# An antibody Fv against Immunity protein 48 from Paenibacillus

The surface that this antibody Fv covers on Paenibacillus Immunity protein 48 is assembled from distant parts of the sequence: a glutamate-rich stretch near the N-terminus, helices from the second half of the chain, and the C-terminal tail.

Target: MEQLTEITEFADRLFDLIEIPFTETTELERQLIAAFSFGAVMAVAVRDDLDQPQTHALTIAMLMRTFQYSEHQAAAFAHDLIQATDRDHHPTMNAIIHRGINGHYEYVNEEMEDLRQNLLDILNLLSE

Starting Fv: VH: EVQLVQSGAEVKKPGSSVKVSCKASGGTLSNIAVSWVRQAPGQGLEWMGVIVSFAFFTDYAQKFQGRVTITADESTSTAYMELSSLRSEDTAVYYCARLKLIDRTLVIFYWGQGTLVTVSS VL: NFMLTQPHSVSESPGKTVTISCTRSSGSITSNGVQWYQQRPGSAPTTVIYRNSDRPSGVPDRFSGSIDSSSNSASLTISGLKTEDEADYYCQSSERGSERMVFGGGTKLTVL

Binder residues are marked HC (heavy chain) or LC (light chain), and unmarked numbered residues belong to the target. Numbering runs sequentially along each chain and follows no antibody scheme. Each mutant is made from, and compared with, the best design so far, called the reference. All structures and binding effects here are computed predictions, not experimental findings.

## 1. HC leucine 101 to lysine and LC proline 56 to leucine

With these two mutations, predicted binding goes up. In CDR-H3, HC Leu101 lies against Leu126, pairs with it backbone to backbone, and makes a backbone hydrogen bond to Ser127. Lysine keeps the Leu126 contacts and trades the Ser127 bond for one to the backbone of Leu123, near a helix end where an amine may find a free carbonyl.

LC position 56, in CDR-L2, has no lasting target contact with either residue. The lysine is therefore the likelier cause, though it is not tested alone. Both mutations are carried forward.

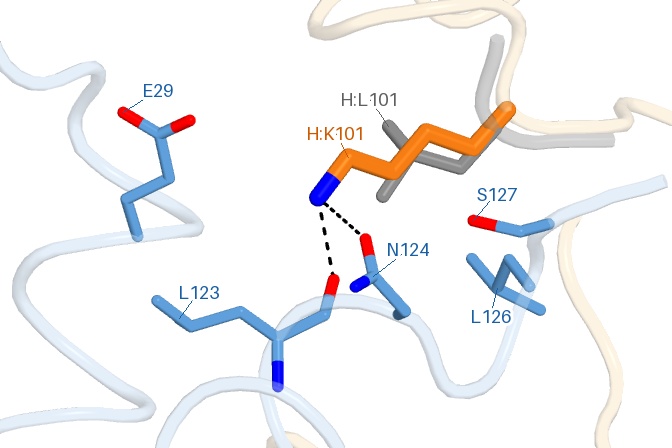
HC leucine 101 to lysine, with the old side chain gray, the new one orange, and target residues including Leu123, Leu126 and Ser127 blue. The close-ups each come from a single predicted structure, whose polar contacts are dashed; some don't hold up in repeat predictions, and the text doesn't count them.

## 2. LC glutamate 99 to isoleucine

Relative to the reference, this mutation is predicted to disfavor complex formation. LC Glu99, in CDR-L3, hydrogen-bonds to Thr26 and rests on Leu28. Isoleucine, whose side chain cannot form such a bond, only grazes Glu27. The lost contacts probably explain the decline, and glutamate stays.

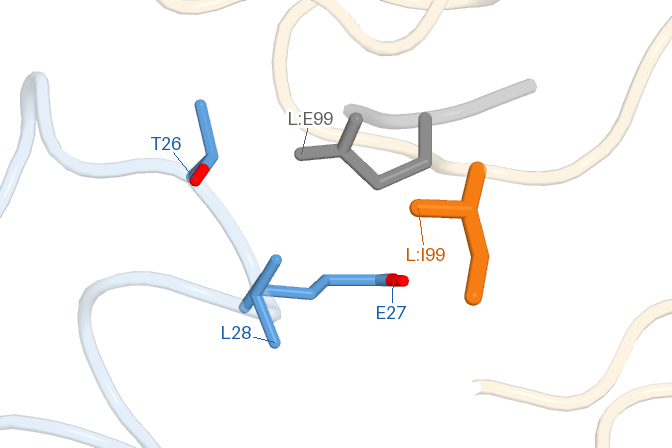
LC glutamate 99 to isoleucine, with target Thr26, Glu27 and Leu28.

## 3. HC threonine 105 to lysine

Lysine at this CDR-H3 position makes modelled binding stronger. The threonine has no persistent target contact, and the lysine merely brushes Thr26. Elsewhere, HC Phe56 gains contact with Phe77, and LC Glu99 gains a hydrogen bond to the Leu28 backbone. A positive charge may suit the nearby glutamates, but the lysine's own contacts explain little. It joins the reference.

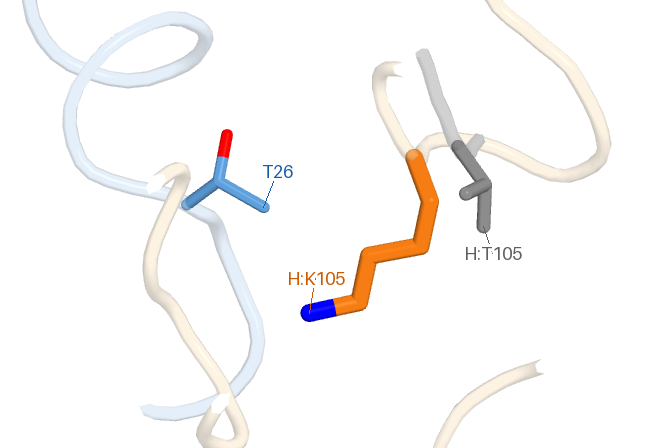
HC threonine 105 to lysine, with target Thr26.

## 4. LC glutamate 99 to glutamine

Compared with the reference, glutamine weakens the predicted association. Although similar in size to glutamate, it loses the hydrogen bonds to Thr26 and the Leu28 backbone and hardly reaches either residue. This suggests that the site prefers a carboxylate, a strong hydrogen-bond acceptor, despite the like charge of Glu27 nearby. The mutation is dropped.

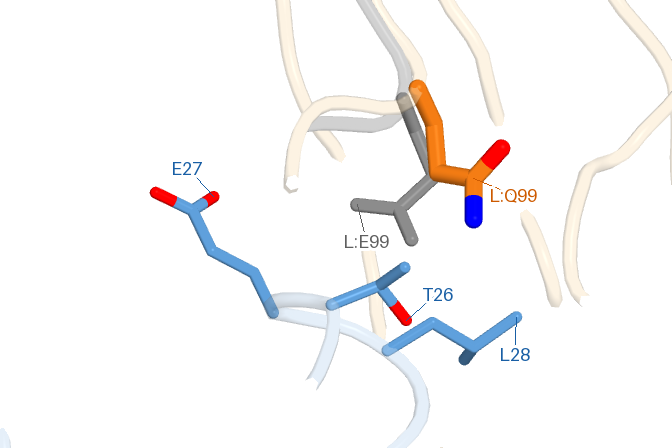
LC glutamate 99 to glutamine, with target Thr26, Glu27 and Leu28.

## 5. HC lysine 101 to phenylalanine

This mutant is predicted to be a far looser binder than the reference. There, HC Lys101 forms a salt bridge with Glu29 alongside its hydrogen bonds to Leu123 and Leu126. Phenylalanine lies against Leu28 and Leu126 but makes none of these polar links, and HC Ala33 and HC Val52 both lose Leu126. The ring may be crowding its neighbors. Lysine is retained.

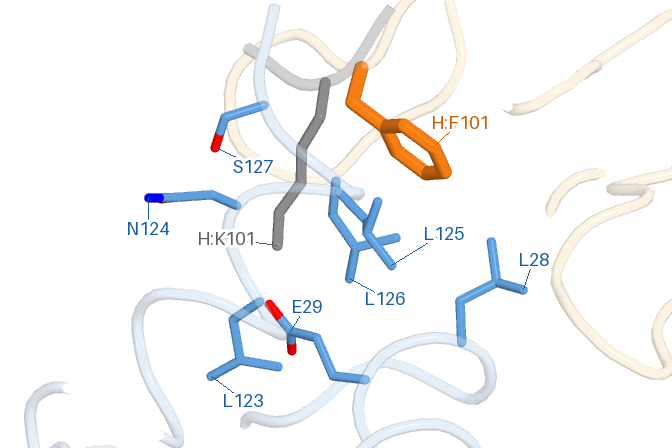
HC lysine 101 to phenylalanine, with target residues including Leu28, Glu29, Leu123 and Leu126.

## 6. HC phenylalanine 54 to tyrosine

With the reference as the baseline, tyrosine sharply lowers predicted affinity. HC Phe54, in CDR-H2, sits among Thr92, Ile96, Leu125 and Leu126. Tyrosine keeps these partners and adds Leu32, but the backbones of HC Ala55 and HC Phe56 lose their hydrogen bonds to Gln31, and HC Val52 loses Leu126. Fitting a hydroxyl into this largely nonpolar pocket plausibly costs solvation and disturbs the loop. Phenylalanine stays.

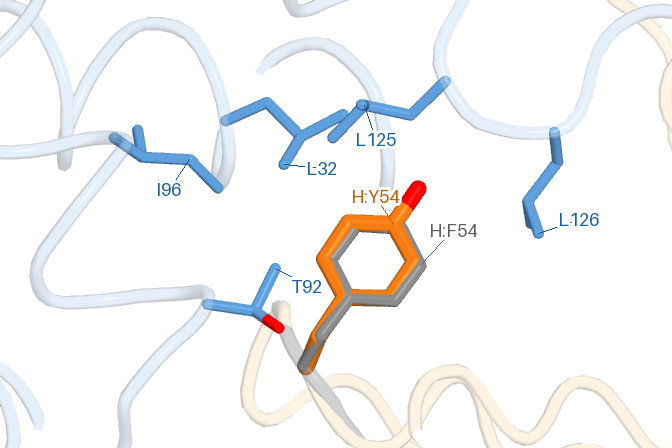
HC phenylalanine 54 to tyrosine, with target Leu32, Thr92, Ile96, Leu125 and Leu126.

## 7. HC phenylalanine 56 to alanine

With alanine here, computed binding goes down. This CDR-H2 ring spreads across Phe77, Asp80, Ala84, His90 and Met93, while its backbone bonds to Gln31. Alanine retains only a glancing contact with Met93. New contacts elsewhere apparently fail to make up for the uncovered surface, and the reference stands.

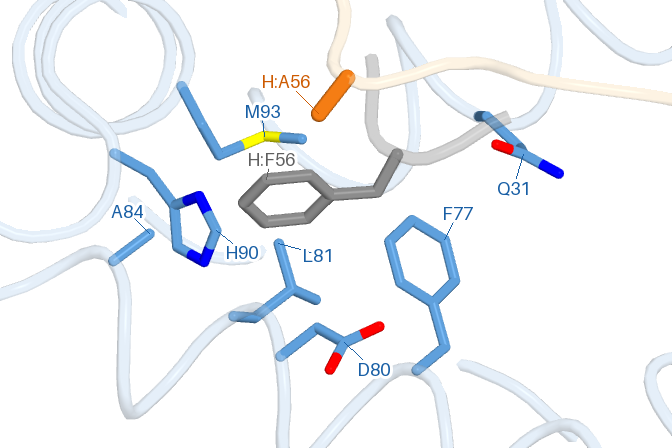
HC phenylalanine 56 to alanine, with target residues including Phe77, Asp80, Ala84, His90 and Met93.

## 8. HC phenylalanine 57 to tyrosine and HC lysine 101 to leucine

Relative to the reference, this pair is expected to disfavor complex formation. In CDR-H2, HC Tyr57 preserves the packing against Glu27, Leu28 and Gln31 and adds a backbone hydrogen bond to Gln31. HC Leu101 holds Leu126 but gives up the Glu29 salt bridge and the Leu123 bond. Losing the lysine is the likelier cause, in keeping with mutant 1, although the effects are not separated. Neither mutation is kept.

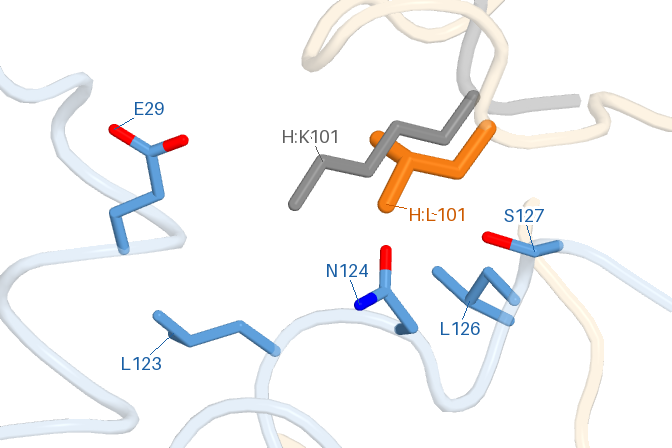
HC lysine 101 to leucine, with target residues including Glu29, Leu123 and Leu126.

## 9. HC phenylalanine 57 to leucine and LC glutamate 99 to asparagine

Together these mutations make predicted binding much weaker. HC Leu57 still meets Glu27 and Leu28, but exchanges its packing against Gln31 for a backbone hydrogen bond. LC Asn99, shorter than glutamate and uncharged, has no stable hold on the target, and HC Ala55 loses Gln31 and Leu32. Either mutation could contribute, and both are discarded.

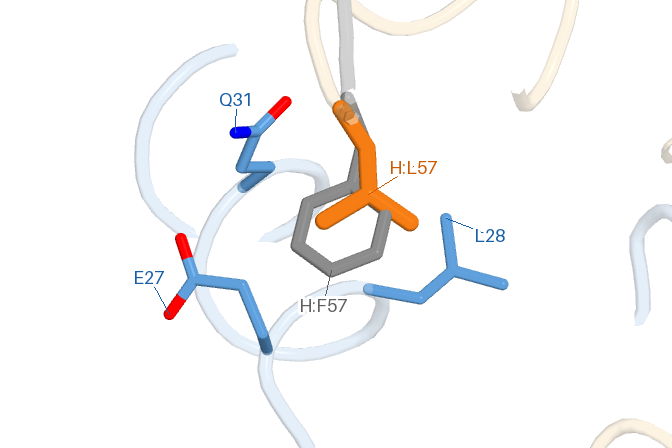
HC phenylalanine 57 to leucine, with target Glu27, Leu28 and Gln31.

## 10. HC valine 52 to lysine

Compared with the reference, this mutation weakens the modelled association. HC Val52, in CDR-H2, bridges Leu28 and Leu126. Lysine keeps Leu28 and hydrogen-bonds to Gln31, but loses Leu126, as does HC Ala33. HC Ala55 also parts from Gln31 and Leu32. A long, charged side chain seems a poor filler between two leucines, and valine remains.

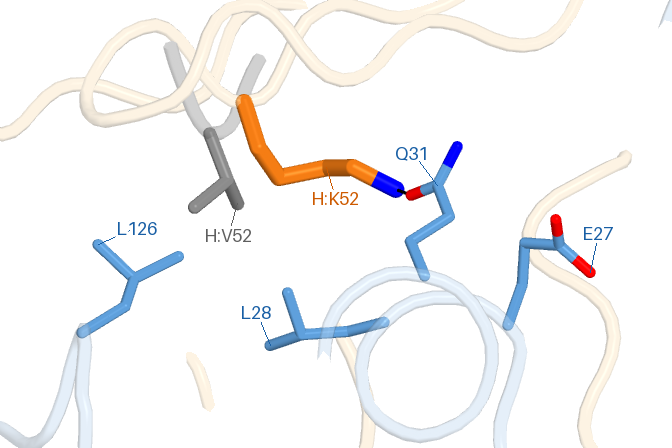
HC valine 52 to lysine, with target Glu27, Leu28, Gln31 and Leu126.

## 11. HC serine 30 to asparagine and HC phenylalanine 54 to glutamine

This double mutant is computed to bind far more loosely than the reference. In CDR-H1, HC Ser30 touches Thr92, whereas asparagine finds no steady partner. HC Gln54 keeps Thr92 but loses Ile96, Leu125 and Leu126. The lost hydrophobic packing is the likelier explanation, though this pair alone cannot establish it. The reference is unchanged.

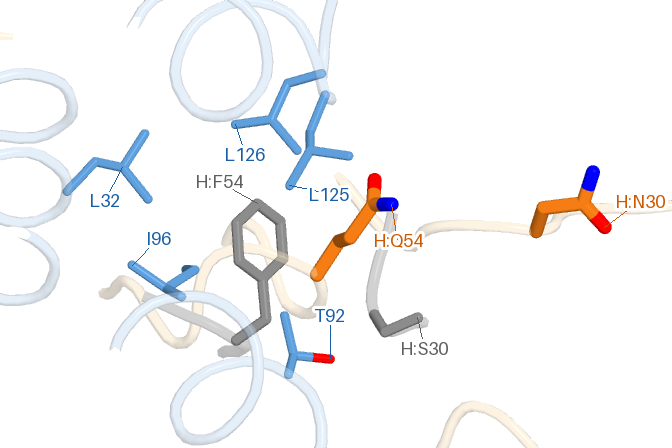
HC phenylalanine 54 to glutamine and HC serine 30 to asparagine, with target Leu32, Thr92, Ile96, Leu125 and Leu126.

## 12. HC arginine 104 to valine

Against the reference, valine greatly lowers expected affinity. HC Arg104, in CDR-H3, lies along Ile20, hydrogen-bonds to the Glu24 backbone and forms a salt bridge with Glu29. Valine has neither the reach nor the charge, and only skims Ile20 and Thr26. The Fv shifts on the target, losing some of its contacts with Leu125 and Leu126, which suggests that the arginine helps fix its orientation. Arginine is retained.

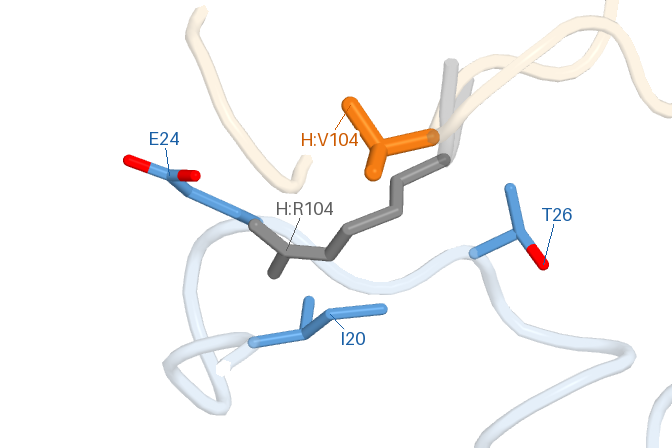
HC arginine 104 to valine, with the old binder laid onto the new pose beside target Ile20, Glu24 and Thr26.

## 13. HC phenylalanine 54 to glutamine

With this mutation alone, predicted binding falls steeply. Glutamine again holds only Thr92, leaving Ile96, Leu125 and Leu126, and HC Phe56 loses Phe77. The glutamine is thus sufficient for a large loss like that of mutant 11, presumably because an amide is a poor partner for aliphatic side chains. It is not adopted.

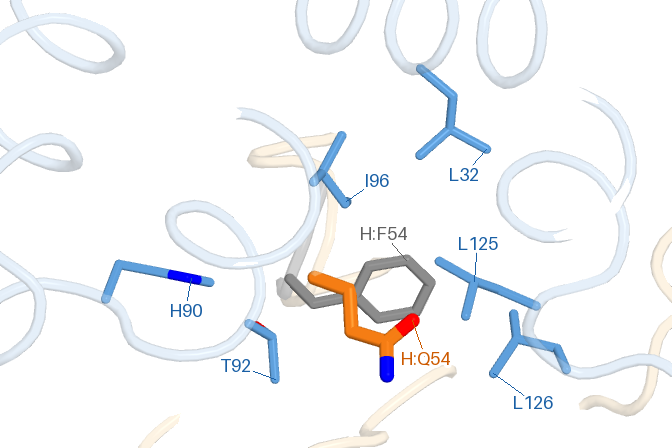
HC phenylalanine 54 to glutamine, with target residues including Thr92, Ile96, Leu125 and Leu126.

## 14. HC phenylalanine 54 to isoleucine

Relative to the reference, isoleucine is predicted to strongly disfavor complex formation. It touches Leu32, Thr92, Leu125 and Leu126 but misses Ile96, and HC Ala55 loses Gln31 and Leu32. Taken with tyrosine and glutamine, this implies that the pocket needs both the shape of a ring and a wholly nonpolar side chain. Phenylalanine stays.

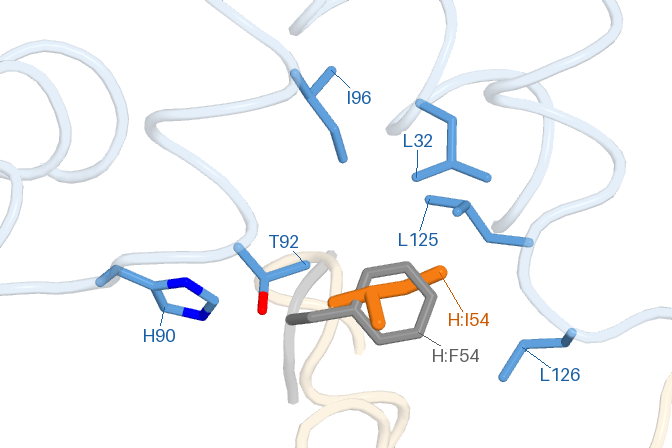
HC phenylalanine 54 to isoleucine, with target residues including Leu32, Thr92, Ile96, Leu125 and Leu126.

## 15. HC asparagine 31 to aspartate and LC glutamate 99 to aspartate

The two aspartates make computed binding much weaker. HC position 31, in CDR-H1, has only marginal contact with the target's tail before and after. LC Asp99 touches Thr26 but loses the hydrogen bonds to Thr26 and Leu28, along with the Leu28 packing. Its carboxylate probably falls short, although the added HC charge may also matter. Neither mutation is kept.

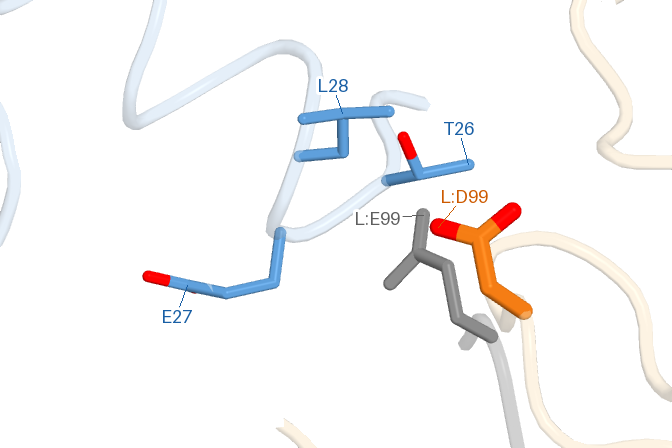
LC glutamate 99 to aspartate, with target Thr26, Glu27 and Leu28.

## 16. LC glycine 97 to asparagine

Compared with the reference, asparagine strengthens the predicted association. LC Gly97, in CDR-L3, only grazes Thr25, Thr26 and Glu27. Asparagine hydrogen-bonds to the Thr23 backbone and rests against Glu24, apparently engaging a polar edge that glycine cannot reach. The mutation is carried forward.

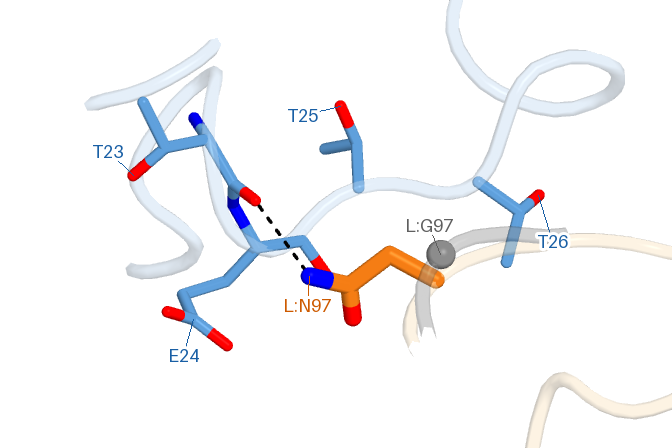
LC glycine 97 to asparagine, with target Thr23, Glu24, Thr25 and Thr26.

## The resulting design

Mutant 16 is the best design overall and is predicted to bind far better than the starting Fv, with a confidently modelled interface. It carries HC Lys101, HC Lys105, LC Leu56 and LC Asn97.

Final Fv: VH: EVQLVQSGAEVKKPGSSVKVSCKASGGTLSNIAVSWVRQAPGQGLEWMGVIVSFAFFTDYAQKFQGRVTITADESTSTAYMELSSLRSEDTAVYYCARLKKIDRKLVIFYWGQGTLVTVSS VL: NFMLTQPHSVSESPGKTVTISCTRSSGSITSNGVQWYQQRPGSAPTTVIYRNSDRLSGVPDRFSGSIDSSSNSASLTISGLKTEDEADYYCQSSERNSERMVFGGGTKLTVL

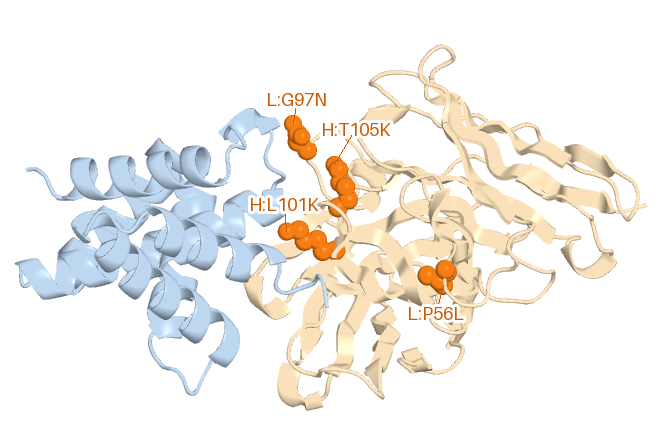
The whole final complex, with the target pale blue, the binder pale orange, and side chains that differ from the start as orange spheres.

The predictions favor a nonpolar center supplied by CDR-H2. HC Phe54 fills the pocket between Ile96 and the tail leucines, HC Phe56 covers the patch around Ala84 and Met93, and compact HC Val52 spans Leu28 and Leu126. HC Phe57 lies on Glu27 and Leu28, though its contribution is never isolated.

Around this center they favor long cations in CDR-H3: HC Arg104 to reach Glu29 and the Glu24 backbone, HC Lys101 to bond to Leu123 and Leu126, and HC Lys105 near the acidic stretch. In CDR-L3 they favor well-placed hydrogen bonds, from the amide of LC Asn97 at Thr23 and the full-length carboxylate of LC Glu99 at Thr26 and Leu28.

They disfavor polar groups or an aliphatic substitute at HC position 54, lysine at HC position 52, small side chains at HC positions 56 and 104, a bulky ring at HC position 101, and neutral or, less certainly, shorter replacements for LC Glu99.